Q: Which surface does this minibinder cover on its target, a YbaB/EbfC family DNA-binding protein from Nocardia?

The target sequence: MTEDLDRLAHRVAELNAAVGEVRGTSYSPDGSVHIEVDIYGAITRLRLNEFAMEHGPERFAELIIDCHDRAHAAAVIDARSAYESVRAQQDSRGIR

The 64-residue starting binder: MKMKKKMIITFKEEEDGEEIGTIEYNKEEIEEDKPATFHQTVIPFTWKGRKIIIIIIIINYYVN

This is the structural model for those sequences.
């Protein structure tokens, strides 16, 4: 019984690590905004260059918003793939 | 239930905190079963030789 809980905890930890390590990234079309997010959309890295605000704050904000949306979507897609890959590997090891 | 996403981007003068501009973005999503979240990022930035602060707030929340 304790060994079963240890095995379950290890499998859960592997899944959590795989999903928690996933980041989505995107650049604005002009390259002036670079955003990295986790699966919840929290910003984990942000780079802005001076040229991004050349056309004013409204355009700059649009670049950030669009870049964030794309980065977040990429993170969610990649997290699903990572989860499924680890689950498949875990199930294969359980057979052996 | 429907989940909505709001982003608020505020530009402030660093020296006196004077607001230069605020842009609000709202997006309606059909996705369900996600946690409601609040996230804030504060970044210094230099624009035309002026020091400003960019505040990015990201909110995911449910209506109804």
């Amino acid at each position: 019984m304790t060994e079963d809980l240890d095995r379950l905890a290890h499998r859960v930890a592997e899944l959590n690590a795989a999903v928690g390590e996933v980041r989505g990234t995107s650049y604005s079309p002009d390259g002036s905004v670079h955003i990295e997010v986790d699966i919840y959309g929290a910003i984990t890295r942000l780079r802005l260059n001076e040229f991004a605000m050349e056309h004013g704050p409204e355009r700059f904000a649009e670049l950030i918003i669009d870049c964030h949306d794309r980065a977040h979507a990429a993170a969610v897609i990649d997290a699903r793939s990572a989860y499924e890959s680890v689950r498949a590997q875990q199930d294969s090891r359980g057979i052996r | 239930m429907k989940m909505k996403k709001k982003m608020i981007i505020t530009f402030k003068e660093e020296e006196d905190g004077e607001e230069i501009g605020t842009i609000e973005y709202n997006k309606e999503e059909i996705e369900e079963d996600k946690p409601a979240t609040f996230h804030q990022t504060v970044i210094p930035f230099t624009w035309k030789g002026r020091k400003i602060i960019i505040i990015i707030i990201i909110i995911n929340y449910y209506v109804n």

A: Its strands lie across a largely hydrophobic helical face, including the target's Phe60, Ala61, Ile64 and Ile65, and reach a neighbouring strand and loop. These structures and all the effects that follow are computed predictions, which real binding may not match. Swapped residues are always the binder's, and the partners they touch are the target's.

Q: The first mutant has lysine in place of Trp47 and phenylalanine in place of Lys48. Trp47 rests on Met53 and Pro57 and hydrogen-bonds to the Met53 backbone, while Lys48 has no lasting partner. Which way does affinity shift?

A: Sharply downward, by prediction, so the starting design stays. The mutant has no reliable placement on the target. Losing the tryptophan ring may be responsible, but the two swaps cannot be separated.

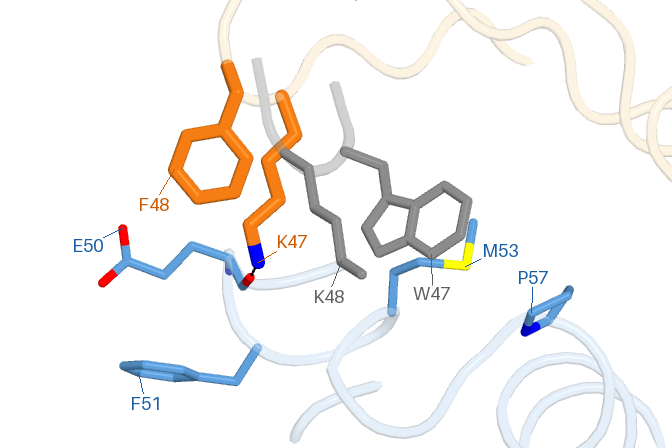
Lysine in place of Trp47 and phenylalanine in place of Lys48, with old side chains gray, new ones orange, and target Glu50, Phe51, Met53 and Pro57 blue. Throughout, dashed lines are the polar contacts of just the one model drawn; the description keeps to bonds found in a majority of the models.

Q: Suppose it acquires leucine in place of both Met7 and Phe45. Met7 touches Ile65 and His68; Phe45 touches Leu48, Asn49, Glu50, Met53 and Phe60. Where does binding move?

A: Downward in the model, so neither is kept. Leu7 meets Ala61, Ile64 and Ile65, Leu45 only grazes Leu48 and Met53, and the binder shifts. Either shape change could disturb the fit.

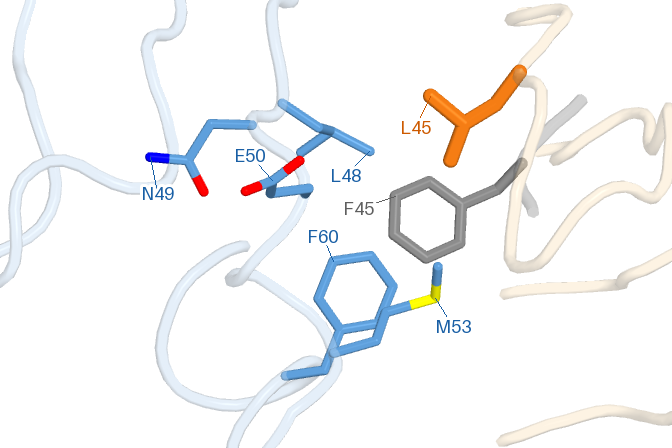
Leucine in place of Phe45, with target Leu48, Met53 and Phe60.

Q: His39 lies against Ala42 and Ile43 and hydrogen-bonds to the latter's backbone. Would glutamine in place of His39 make the design bind any differently?

A: Yes, it is predicted to bind more strongly, and this becomes the best design so far. Gln39 makes the same contacts, so they do not explain the gain. Perhaps its flexible amide meets the backbone at a better angle.

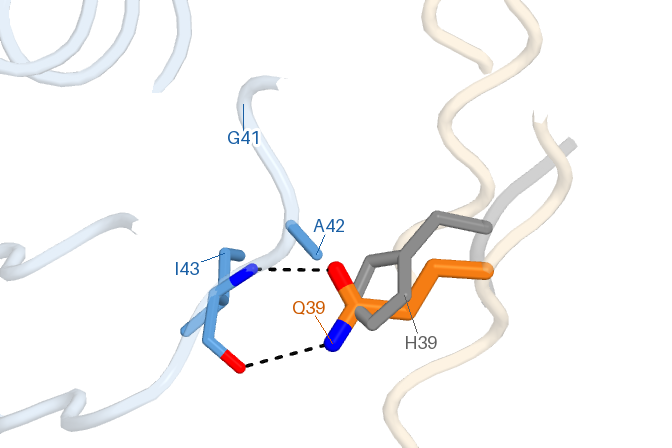
Glutamine in place of His39, with target Gly41, Ala42 and Ile43.

Q: Ile23 sits against Glu58 and Ala61. Does asparagine in place of Ile23 tighten or loosen the modelled complex?

A: It loosens it, so Ile23 stays. Asn23 keeps only Ala61, although binder Lys27 gains a salt bridge to Asp69. A polar amide probably packs less well here than a hydrophobic side chain.

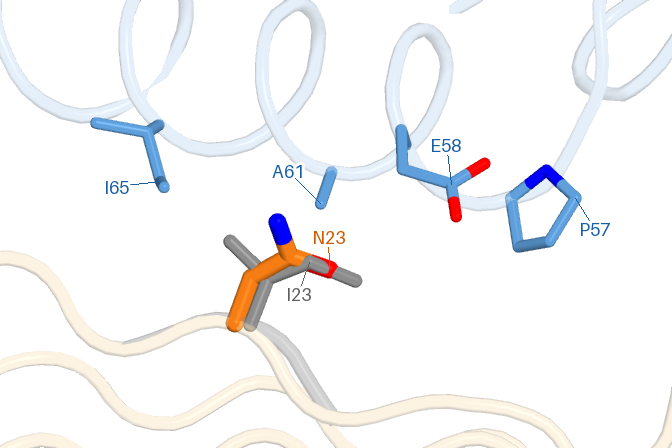
Asparagine in place of Ile23, with target Glu58 and Ala61.

Q: Ile56 contacts Ile64. With valine in place of Ile56, does the mutant bind more tightly than the best design so far?

A: No, less tightly in the prediction, and it is set aside. Val56 loses Ile64 and just brushes the target's Ile43. One carbon smaller, it seems unable to reach the helix.

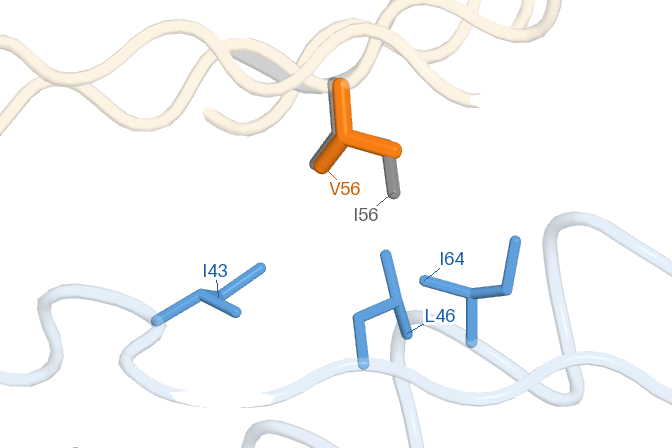
Valine in place of Ile56, with target Ile43, Leu46 and Ile64.

Q: Ile52 only grazes Met53. Which way does methionine in place of Ile52 shift affinity?

A: Predicted affinity drops, so Ile52 remains. Met52 finds no stable partner, and binder Phe45 loses Leu48, Asn49 and Glu50. Isoleucine, whose branched shape suits strands, may help hold nearby binder residues in position.

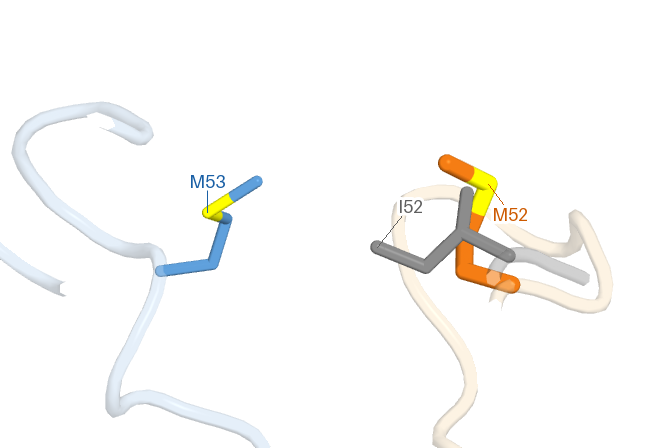
Methionine in place of Ile52, with target Met53.

Q: Thr46 makes glancing contact with Glu50. If the design takes histidine in place of Thr46, where does binding go?

A: Probably nowhere; the prediction stays flat and Thr46 is retained. His46 touches Glu50 just as lightly, apparently adding little.

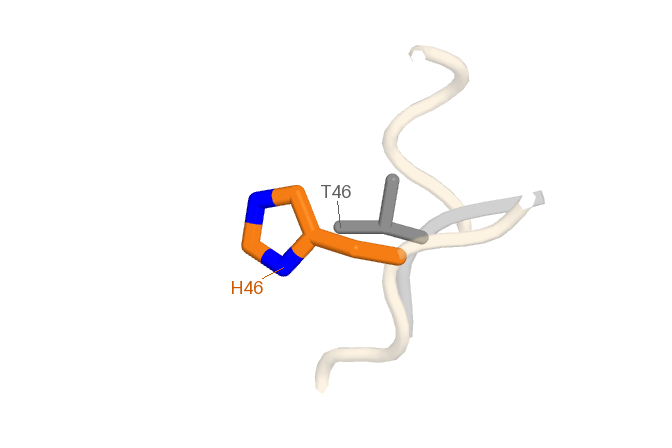
Histidine in place of Thr46, with no target residue near enough to show.

Q: Glu29, in a loop, has no regular partner, while Phe45 covers Leu48, Asn49, Glu50, Met53 and Phe60. Would leucine in place of Glu29 and methionine in place of Phe45 alter binding?

A: Yes, computed binding strengthens, and both join Gln39 in the best design so far. Leu29 also lacks a partner, and Met45 keeps Leu48, Glu50 and Phe60. Flexible methionine may settle more comfortably there, but neither swap can take the credit alone.

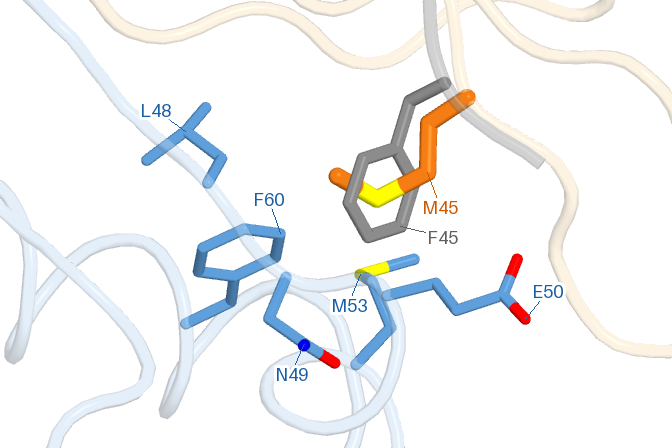
Methionine in place of Phe45, with target Leu48, Glu50 and Phe60.

Q: Met7 lies on Ile65 and His68, and Asn60 hydrogen-bonds to the Tyr40 backbone. Do arginine in place of Met7 and serine in place of Asn60 tighten or loosen the complex?

A: They loosen the modelled complex greatly and are dropped. Arg7 keeps Ile65, hydrogen-bonds to His68 and forms a salt bridge with Asp69, but Ser60 hardly reaches Tyr40. Binder Lys5 and Tyr25 lose their hydrogen bonds to His68 and Asp69, respectively, so arginine may simply displace existing partners.

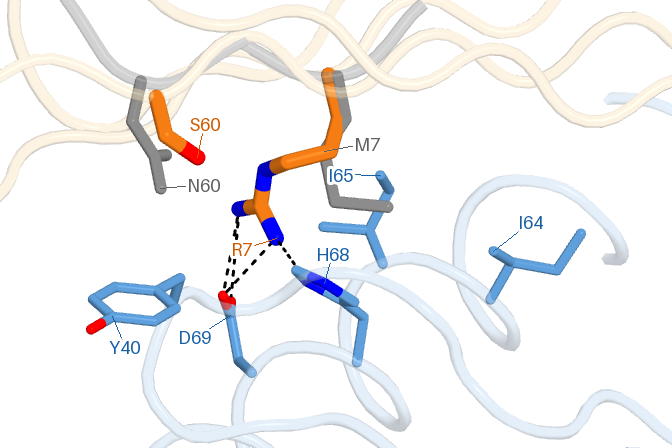
Arginine in place of Met7 and serine in place of Asn60, with target Tyr40, Ile65, His68 and Asp69.

Q: Ile23 touches Glu58 and Ala61; Met45 touches Leu48, Glu50 and Phe60. Does a mutant with valine in place of Ile23 and isoleucine in place of Met45 bind more tightly?

A: No, about as tightly in the model, and neither is adopted. Val23 keeps both partners, while Ile45 keeps only Glu50. The contacts leave it unclear why that loss costs so little.

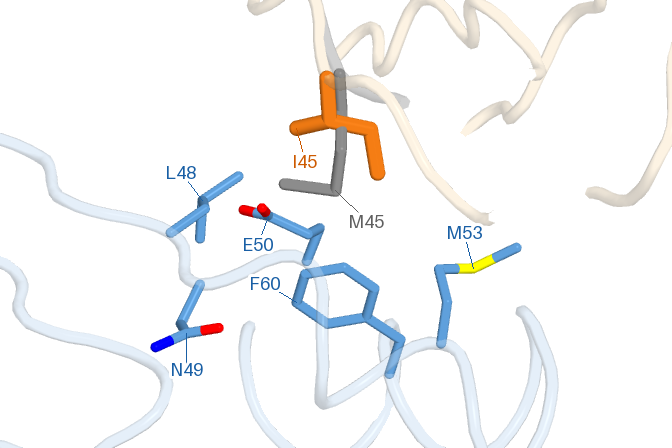
Isoleucine in place of Met45, with target Leu48, Glu50 and Phe60.

Q: Which way does affinity shift with isoleucine in place of Thr46, the residue that skims Glu50?

A: It is expected to fall, so Thr46 stays. Ile46 has no consistent contact, and neighbouring Met45 trades Leu48, Glu50 and Phe60 for Met53. The harm may be indirect, through how this binder strand sits.

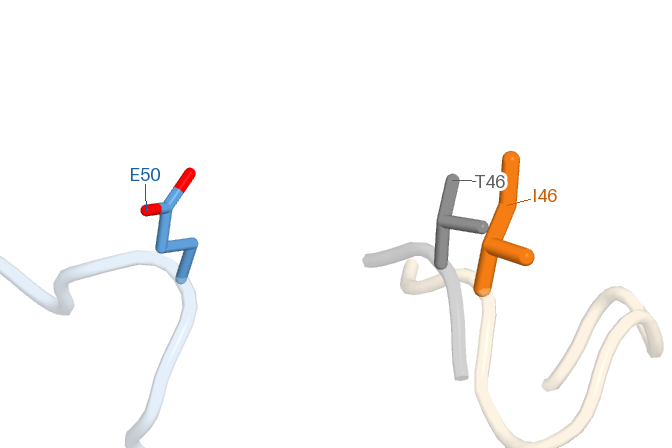
Isoleucine in place of Thr46, with target Glu50.

Q: Imagine arginine in place of Ile52, with its faint contact to Met53. Where does binding move?

A: Far downward, the model predicts, and the swap is discarded. No dependable bound arrangement emerges. As with methionine, a long side chain may remove support that isoleucine provides, and the charge could add to the damage.

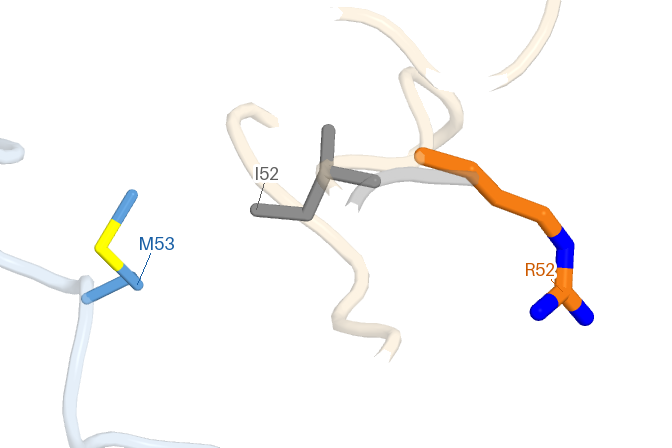
Arginine in place of Ile52, with target Met53.

Q: Lys5 touches and hydrogen-bonds to His68 and forms a salt bridge with Asp69. Phe11 contacts Met53, Pro57, Phe60 and Ala61. Would arginine in place of Lys5 and isoleucine in place of Phe11 change binding?

A: No, predicted binding is essentially the same, and neither is kept. Arg5 stays against His68 but bonds to the Tyr40 backbone instead, Ile11 retains all but Ala61, and binder Tyr25 loses Asp69. Gains and losses may cancel.

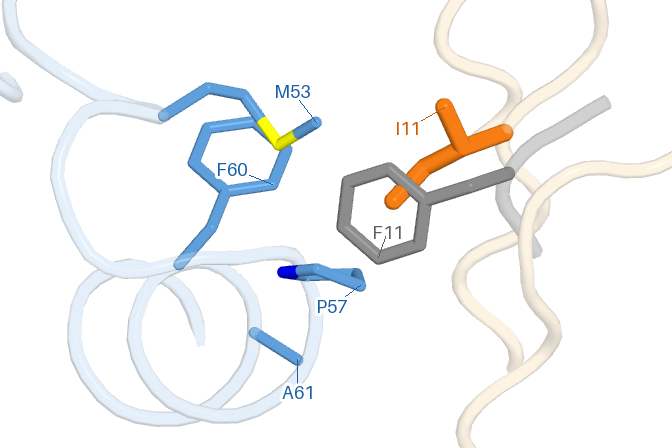
Isoleucine in place of Phe11, with target Met53, Pro57, Phe60 and Ala61.

Q: Ile23 meets Glu58 and Ala61, and Glu31 meets Val76. Do tryptophan in place of Ile23 and phenylalanine in place of Glu31 tighten or loosen the complex?

A: Neither; the modelled complex holds about as well, and the best design so far stands. Trp23 adds Pro57 and Phe31 keeps Val76, but binder Ile56 loses Ile64. There appears to be room for bulk, with no net reward.

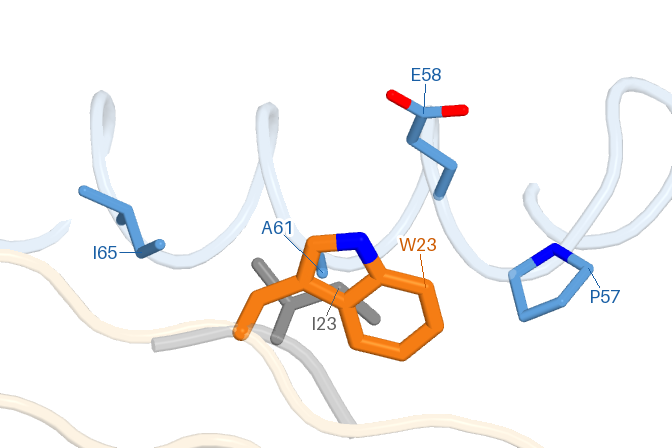
Tryptophan in place of Ile23, with target Pro57, Glu58 and Ala61.

Q: Ile58 rests on the target's Ile43 and His68. Does valine in place of Ile58 give tighter binding?

A: No, computed binding is about equal, so Ile58 remains. Val58 keeps only His68, while binder Lys5 gains a hydrogen bond to His72, which may compensate.

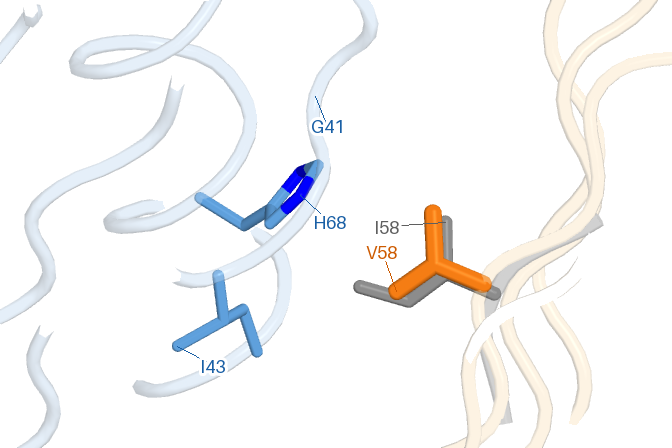
Valine in place of Ile58, with target Gly41, Ile43 and His68.

Q: Gln39 contacts Ala42 and Ile43 and bonds to the latter's backbone. In which direction does tyrosine in place of Gln39 send affinity?

A: Downward, by prediction, so Gln39 stays. Tyr39 preserves those contacts, but binder Lys34 loses Tyr40. The large ring may fit the target's loop less well than a slim amide.

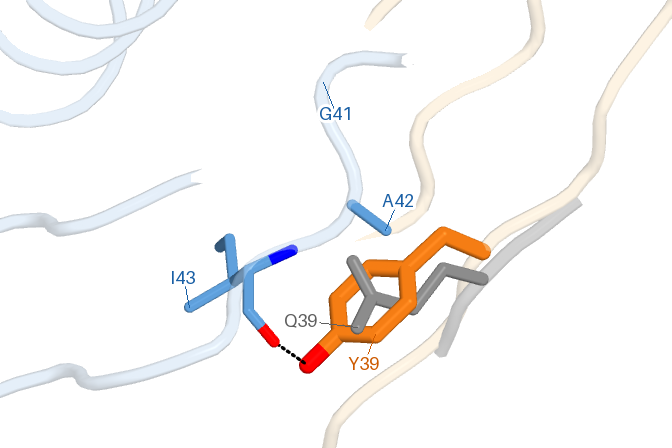
Tyrosine in place of Gln39, with target Gly41, Ala42 and Ile43.

Q: Trp47 now lies on Met53 and bonds to its backbone. Given tyrosine in place of Trp47, where does binding go?

A: It is expected to stay level, and Trp47 is retained. Tyr47 lacks the hydrogen bond but touches Glu50, Met53 and Glu54, suggesting that another aromatic ring can serve here.

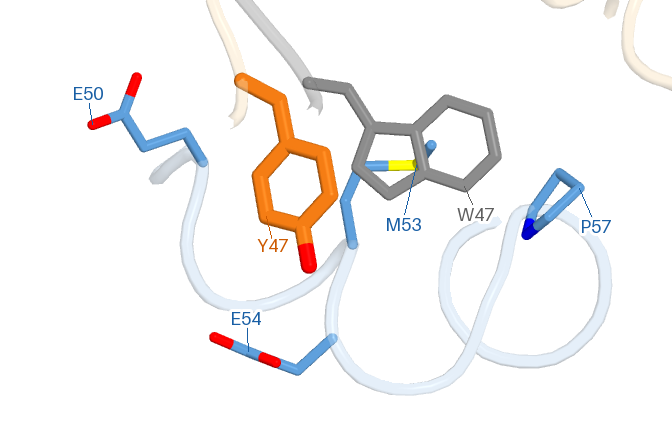
Tyrosine in place of Trp47, with target Glu50, Met53 and Glu54.

Q: Met7 still touches Ile65 and His68. Would leucine in place of Met7, on its own, make any difference?

A: Yes, predicted binding is much weaker, so Met7 stays. Leu7 contacts Ala61, Ile64 and Ile65 but not His68. Binder Tyr25 loses Asp69, and binder Ile23 loses Glu58. Branched leucine probably cannot follow methionine's path along the helix and unsettles its neighbours.

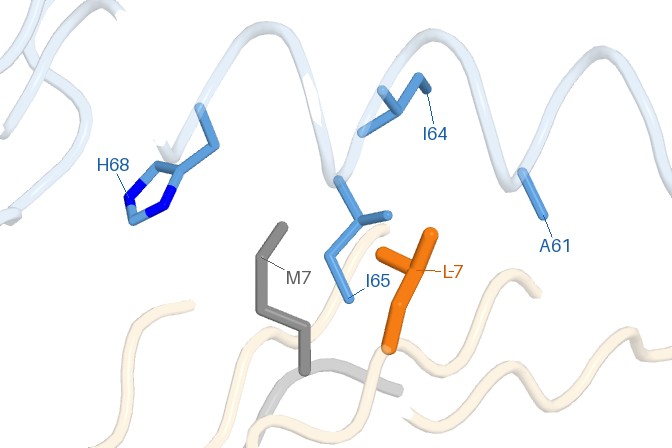
Leucine in place of Met7, with target Ala61, Ile64, Ile65 and His68.

Q: Glu31 touches Val76, and Gln39 holds Ala42 and Ile43, with its backbone bond. With aspartate in place of Glu31 and histidine in place of Gln39, does the mutant bind more tightly?

A: No, less tightly in the model, and neither is kept. Asp31 loses Val76, His39 keeps only Ala42, and binder Met45 exchanges its partners for Met53. This fits the earlier preference for glutamine, though the shorter aspartate may contribute.

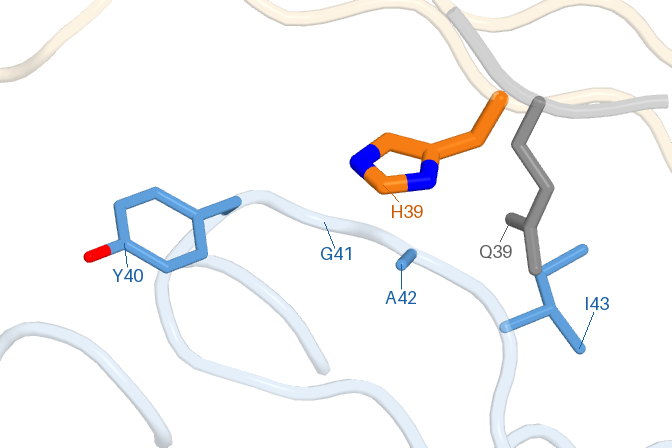
Histidine in place of Gln39, with target Tyr40, Ala42 and Ile43.

Q: Which design comes out best overall?

A: The one with glutamine in place of His39, leucine in place of Glu29 and methionine in place of Phe45. It is predicted to bind far better than the start, with a confidently modelled interface.

Its sequence: MKMKKKMIITFKEEEDGEEIGTIEYNKELIEEDKPATFQQTVIPMTWKGRKIIIIIIIINYYVN

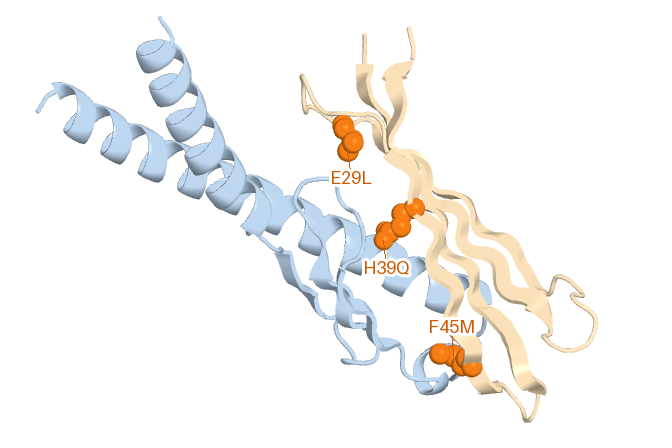
The whole final complex, with the target pale blue, the binder pale orange and side chains that differ from the start as orange spheres.

Q: What does this target want from a binder?

A: The predictions favor a hydrophobic sheet with polar anchors at its edges. Binder Met7, Ile9, Phe11, Ile23, Ile54, Ile56 and Ile58 cover the helical face, while binder Ile43 and Met45 cover the target's strand. Binder Lys5, Tyr25 and Lys27 engage Asp69, and the amides of Gln39 and Asn60 bond to the backbone of the target's loop.

On the binder, they favor unbranched methionine at 7, glutamine over a ring at 39, isoleucine at 52 and 56, a hydrophobic residue at 23 and an aromatic one at 47. Methionine at 45 and leucine at 29 are supported only as a pair. They argue against leucine at 7, asparagine at 23, isoleucine at 46, a shorter side chain at 56, and long or charged ones at 52. Even positions that scarcely touch the target, such as 46 and 52, can weaken predicted binding when changed.